Side-chain substitutions in a minibinder against a DNA mismatch repair protein

The target is a DNA mismatch repair protein from Microbacterium.

Target sequence: MNALITQPLEITVHHHEIIRGVGAGLWRVTDHRSFVLGNIQALPESLGVRYHAMRFHPPTATFRSVGAFWSPDEALLCLRHSR

Starting binder sequence: MDLKELRKEAEKLVKAIKKEDFKELIKIGKKIKKILKKLAKKDPSYDGFSAFFGRKQSKIVRSRGKKSSKKRKRRDLRFYKIIREMFKLRGIIP

Predicted starting complex, target first:
């Protein structure tokens, strides 16, 4: 988990999703049934850190951006809707 | 100004969610979309929220004329419940 600089994603909203660091600034979000919802990717910008919600598309095994937020909580909520 | 308007519509949204009043949800959603766009012009913290809301609200509005299913109603309701949680996160509603 900590081979590179991977900080815990700060989530304050109540959640049952499992969030696991999978790289620098990258977290995988799975639901309670172990299905991958997507990733949250933190990218630095001039105004702060931007959290991109990247929905997992199972048929192509790809991730698609579905929103970009200034808080990790909103990125999680965005992915939750994607189910 | 715009935040007071947003709070008013957010409170209406909470009530419409409890009643599962989809016509009212769409009406409120159209107003929220406009308010979020105005806020995003002045406050970058709303840009992602506004874009996410606008995209989903437009999709819901476009599907209104199609056969309504229990699945679609549940999905739309879940969207508005997620928006409620984003409002709580930002302190717009309790």
């Amino acid at each position: 988990m900590n081979a590179l600089i991977t900080q815990p994603l700060e989530i304050t909203v109540h959640h049952h999703e499992i969030i696991r660091g999978v790289g620098a600034g990258l977290w995988r979000v799975t639901d309670h049934r172990s299905f991958v919802l997507g990733n949250i990717q933190a990218l630095p910008e001039s105004l702060g850190v931007r959290y991109h919600a990247m929905r997992f598309h199972p048929p192509t095994a790809t991730f698609r951006s579905v929103g970009a937020f200034w808080s990790p909580d909103e990125a999680l909520l965005c992915l939750r809707h994607s189910r | 100004m715009d935040l007071k308007e947003l709070r008013k519509e957010a409170e209406k949204l909470v009530k419409a969610i409890k009643k599962e009043d989809f016509k009212e949800l769409i009406k409120i959603g159209k107003k929220i979309k406009k308010i979020l766009k105005k806020l995003a012009k002045k406050d970058p913290s709303y840009d992602g929220f506004s874009a996410f809301f606008g995209r989903k609200q437009s999709k819901i509005v476009r599907s209104r004329g199609k056969k309504s299913s229990k699945k679609r109603k549940r999905r739309d309701l879940r969207f508005y419940k997620i928006i409620r949680e984003m409002f709580k996160l930002r302190g717009i509603i309790p």

All structures and outcomes here are computed predictions rather than measurements, and real binding may differ.

Problem 1. The starting design is the first template. Its I82, in helix 4, rests against target L77 and R80. What does I82→Q do?

Solution. The variant ranks far lower and cannot be placed reliably on the target. A polar amide probably suits the leucine and the arginine's hydrocarbon stem less well than isoleucine does.

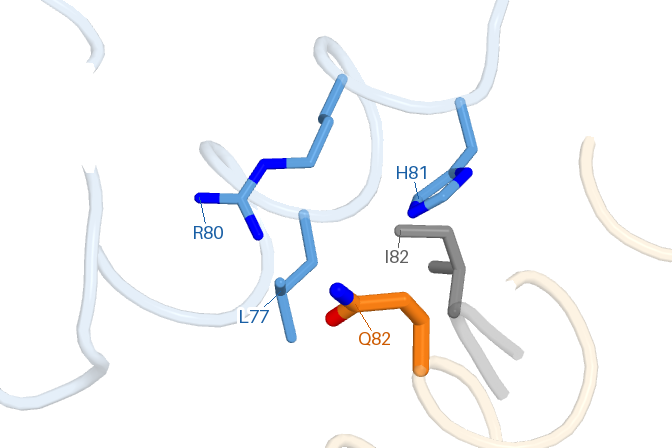
I82→Q beside target L77, R80 and H81, with the old side chain gray, the new one orange and target residues blue. Here and below, any dashes link polar atoms that lie close in one sampled model; the text follows the consensus of the predictions, so the two can differ.

Problem 2. Binder R90, in helix 4, forms a salt bridge with target E74. How does R90→V fare?

Solution. It ranks far lower, with no dependable binding geometry. Valine is short and uncharged, so losing the salt bridge is the likely cause.

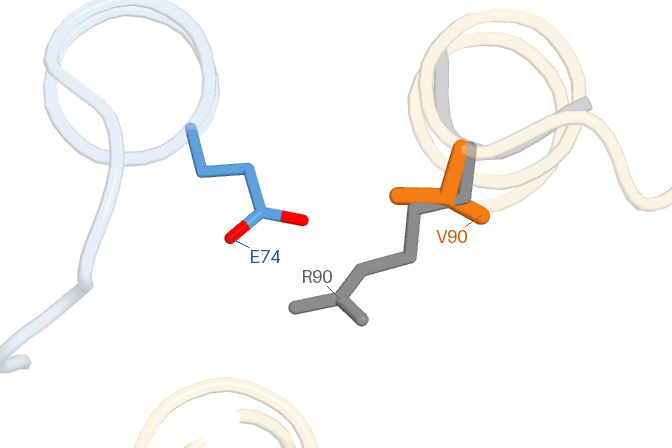
R90→V near target E74, with the variant overlaid on the template's pose.

Problem 3. Binder S45, in helix 3, only grazes target W70. What follows from S45→V?

Solution. The design ranks lower. Valine grazes W70 just as serine does, so the contacts do not explain the drop.

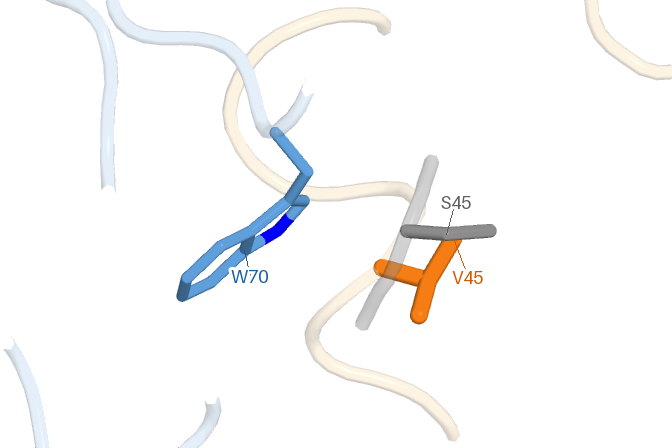
S45→V beside target W70.

Problem 4. This step returns to binder I82, which lies against target L77 and R80. How does I82→Y compare with the template?

Solution. Tyrosine ranks far lower, and the binder's placement becomes uncertain. The ring may be too bulky here. Together with the glutamine result, this suggests a site for a compact, nonpolar side chain.

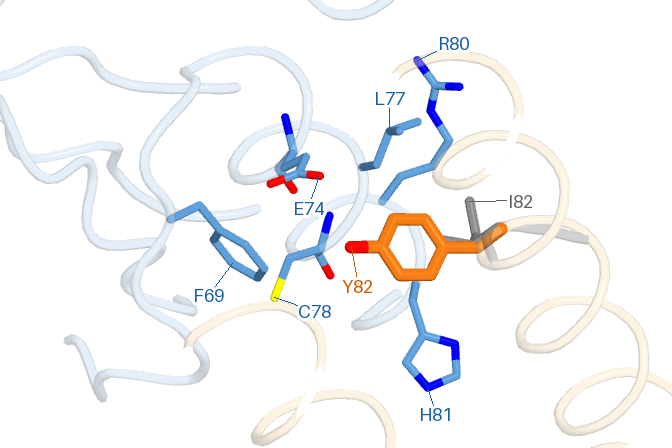
I82→Y overlaid on the template's pose, among target F69, E74, L77, C78, R80 and H81.

Problem 5. Binder M86, in helix 4, nestles among target F69, E74, L77 and C78. What happens with M86→L?

Solution. The variant ranks far lower and yields no trustworthy complex. Both residues are hydrophobic, so shape probably matters: methionine's flexible, unbranched chain may fit where leucine's fork cannot.

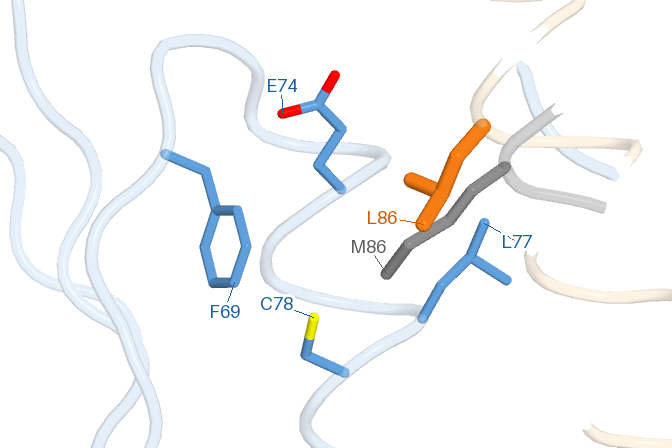
M86→L among target F69, E74, L77 and C78.

Problem 6. Binder D47, in helix 3, makes a salt bridge with target R50. What is the effect of D47→E?

Solution. Glutamate ranks lower, and the predicted arrangement is unreliable. The charge is unchanged, so the extra methylene may carry the carboxylate out of position.

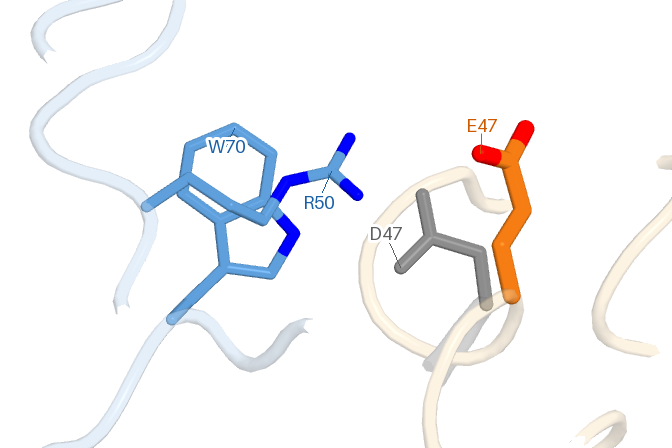
D47→E near target R50 and W70.

Problem 7. Binder D47 pairs with target R50, while binder L89, in helix 4, contacts target D73 and E74. How does D47→Q/L89→F fare?

Solution. The pair ranks far lower, leaving the binding mode unresolved. Glutamine removes a charge and phenylalanine adds bulk beside two acidic residues. Either or both could be responsible.

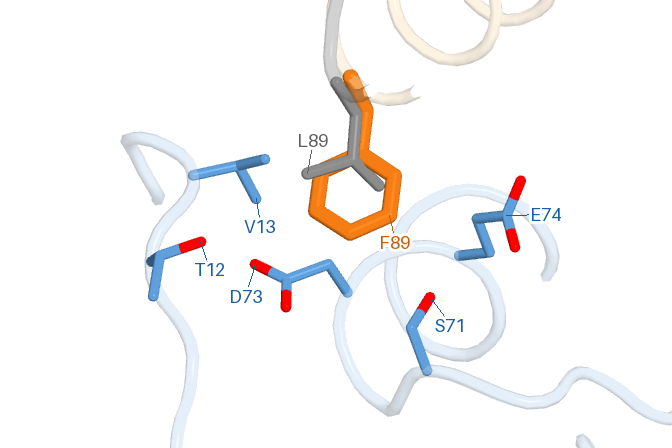
L89→F among target T12, V13, S71, D73 and E74.

Problem 8. In helix 4, binder E85 touches target L77, and binder M86 meets target F69, E74, L77 and C78. What does E85→Q/M86→Y do?

Solution. It ranks far lower, without a credible docked structure. A poorly fitting tyrosine would agree with the shape sensitivity suggested by M86→L, but the two substitutions are not tested apart.

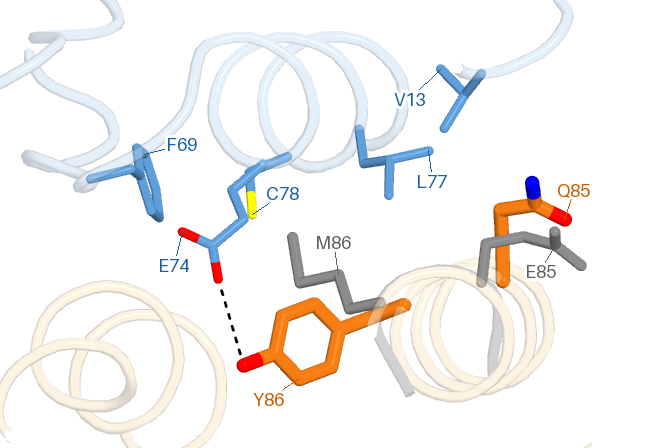
E85→Q/M86→Y with target V13, F69, E74, L77 and C78.

Problem 9. The template is still the starting design. Its P44, in helix 3, leans on target L47 and makes a backbone hydrogen bond to target W70. What follows from P44→W?

Solution. The variant ranks higher and becomes the template. Tryptophan keeps both interactions and also lies against W70. Its broad ring probably covers more of this nonpolar patch than proline can.

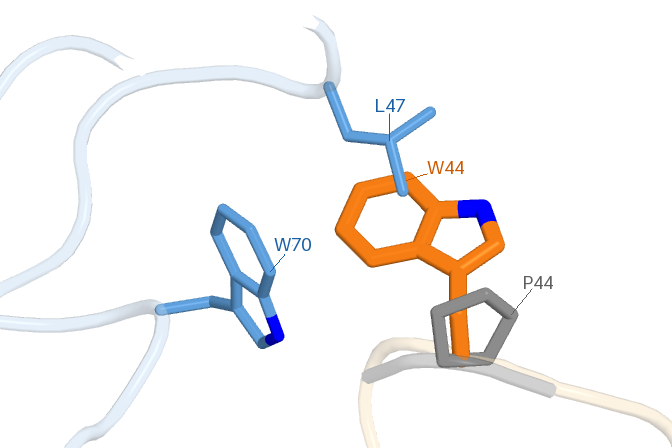
P44→W beside target L47 and W70.

Problem 10. Binder W44 now contacts both target L47 and W70. How does W44→D compare?

Solution. Aspartate ranks far lower. The L47 contact and the backbone hydrogen bond survive, but the packing against W70 goes. Binder D47 also loses its salt bridge to target R50 and a hydrogen bond it makes to W70 in the template. A small, charged residue seems to cover the patch poorly and may unsettle the nearby D47.

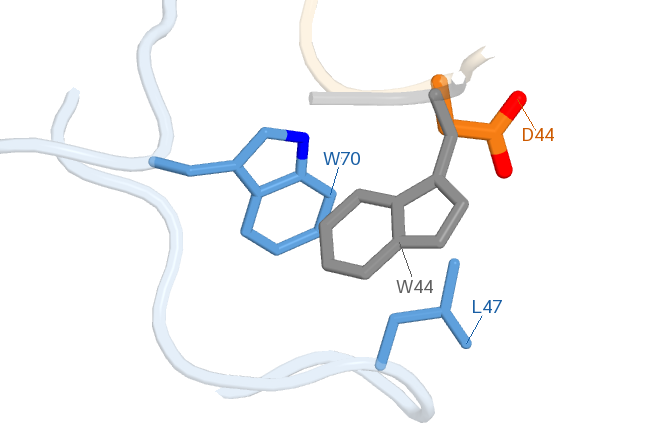
W44→D beside target L47 and W70.

Problem 11. In helix 4, binder F79 sits against target H81, and binder E85 against target L77. What happens with F79→I/E85→M?

Solution. The design ranks far lower. Both new residues keep those partners, while target H81 gains a contact with binder R78 and loses one with binder F52. Altered packing around the histidine may be costly, but neither substitution can be singled out.

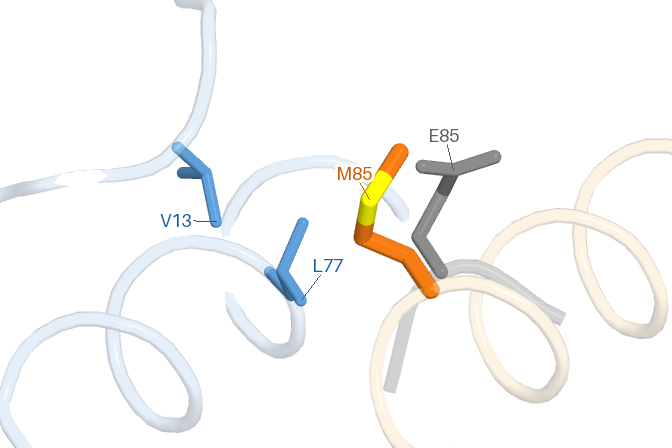
E85→M near target V13 and L77.

Problem 12. Binder D47 has its salt bridge to target R50 and hydrogen bond to target W70, and binder F79 touches target H81. What is the effect of D47→L/F79→Y?

Solution. This variant ranks far lower, and its position on the target is in doubt. Leucine can make neither of aspartate's polar interactions, a plausible cause, though the tyrosine hydroxyl may contribute.

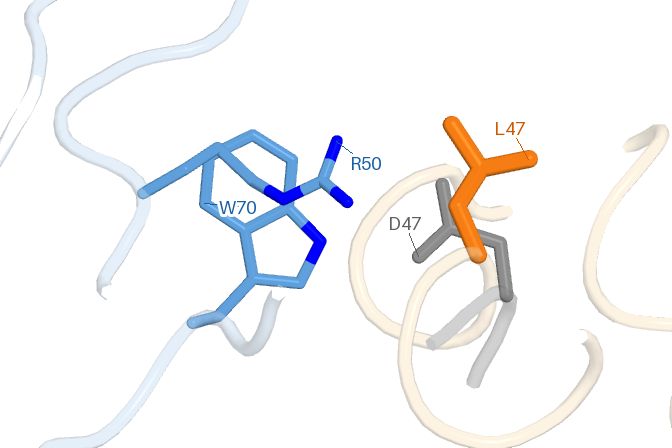
D47→L near target R50 and W70.

Problem 13. Binder R90 still pairs with target E74. How does R90→E fare?

Solution. The charge reversal ranks far lower, with no reliable placement. Glutamate would be expected to repel E74. Since neutral valine also ranks far lower, losing the salt bridge may be explanation enough.

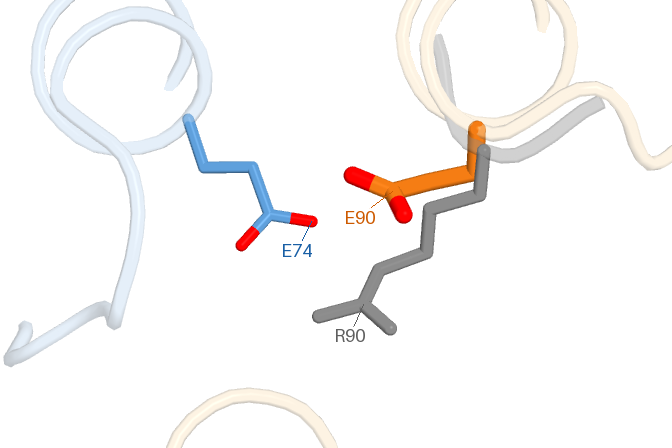
R90→E near target E74, with the variant overlaid on the template's pose.

Problem 14. Binder F52, in helix 3, contacts target F69, C78 and H81. What does F52→W do?

Solution. It ranks higher, so W52 joins W44 in the template. Tryptophan keeps F69 and C78 as partners but no longer touches H81. The larger ring may fit the two nonpolar residues better, although the contacts alone do not show why.

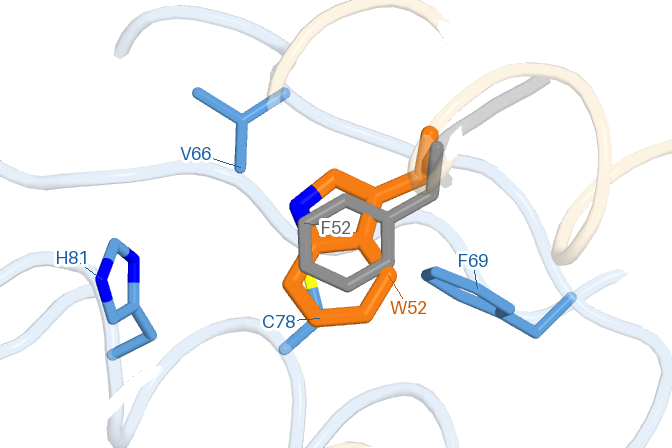
F52→W among target V66, F69, C78 and H81.

Problem 15. In helix 3, binder F49 only brushes target F69 and E74. Binder K56 lies against target H81, close to the binder's own positively charged R55. What follows from F49→M/K56→I?

Solution. The pair ranks higher, and both substitutions enter the template. M49 brushes the same residues, and I56 keeps the H81 contact. Elsewhere, binder R75, M86 and L89 pick up contacts with target H81, F69 and V13, respectively. Relief of repulsion with R55 may help, but the gain cannot be assigned to either substitution alone.

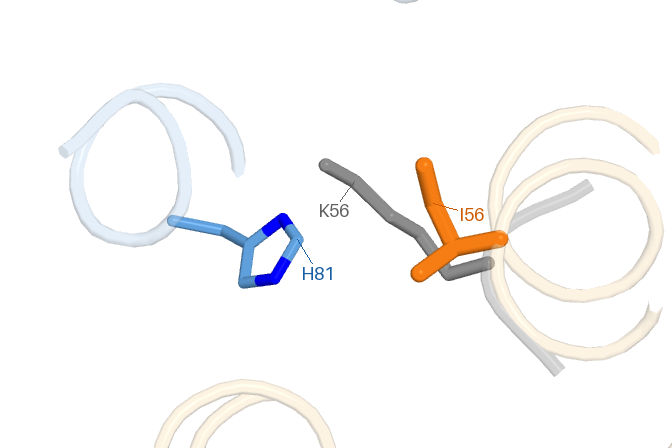
K56→I beside target H81.

Problem 16. Binder I56 rests on target H81. How does I56→V compare?

Solution. The two rank about the same, and the template keeps isoleucine. Valine also reaches H81, which suggests that isoleucine's extra carbon adds little.

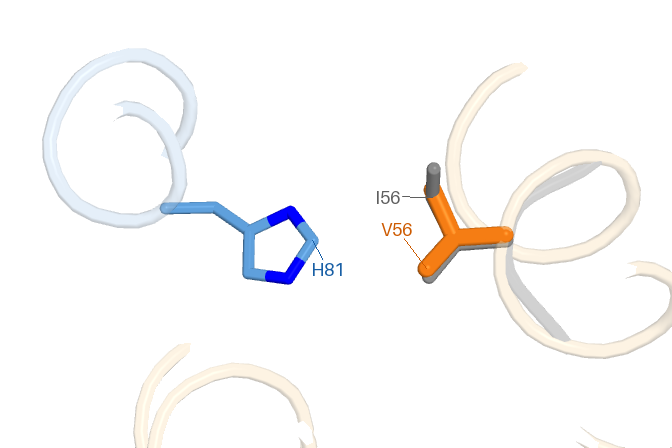
I56→V beside target H81.

The best design overall carries P44→W/F49→M/F52→W/K56→I. It ranks far higher than the starting design, and its interface is predicted with confidence.

Final binder sequence: MDLKELRKEAEKLVKAIKKEDFKELIKIGKKIKKILKKLAKKDWSYDGMSAWFGRIQSKIVRSRGKKSSKKRKRRDLRFYKIIREMFKLRGIIP

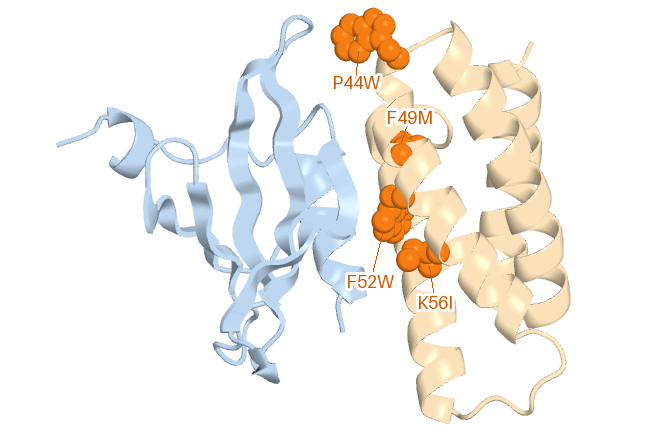
The whole final complex, with the target pale blue, the binder pale orange and the side chains that differ from the start as orange spheres.

Against this target, the predictions favor nonpolar packing from binder helices 3 and 4, supported by salt bridges. On helix 3, they favor tryptophan at 44, against target L47 and W70, and at 52, against target F69 and C78. Isoleucine and valine serve about equally at 56, beside target H81, although the gain over lysine is seen only together with M49. On helix 4, they favor keeping the compact I82 against target L77 and R80, and the flexible M86 among target F69, E74, L77 and C78. The preferred charged residues are aspartate at 47, for target R50, and arginine at 90, for target E74.

The predictions disfavor aspartate at binder position 44, valine at 45, a longer acid at 47, glutamine or tyrosine at 82, leucine at 86, and removing or reversing the charge at 90. Binder F79, E85 and L89 change only in pairs of substitutions that rank far lower, so their individual needs remain uncertain and keeping them is the cautious choice.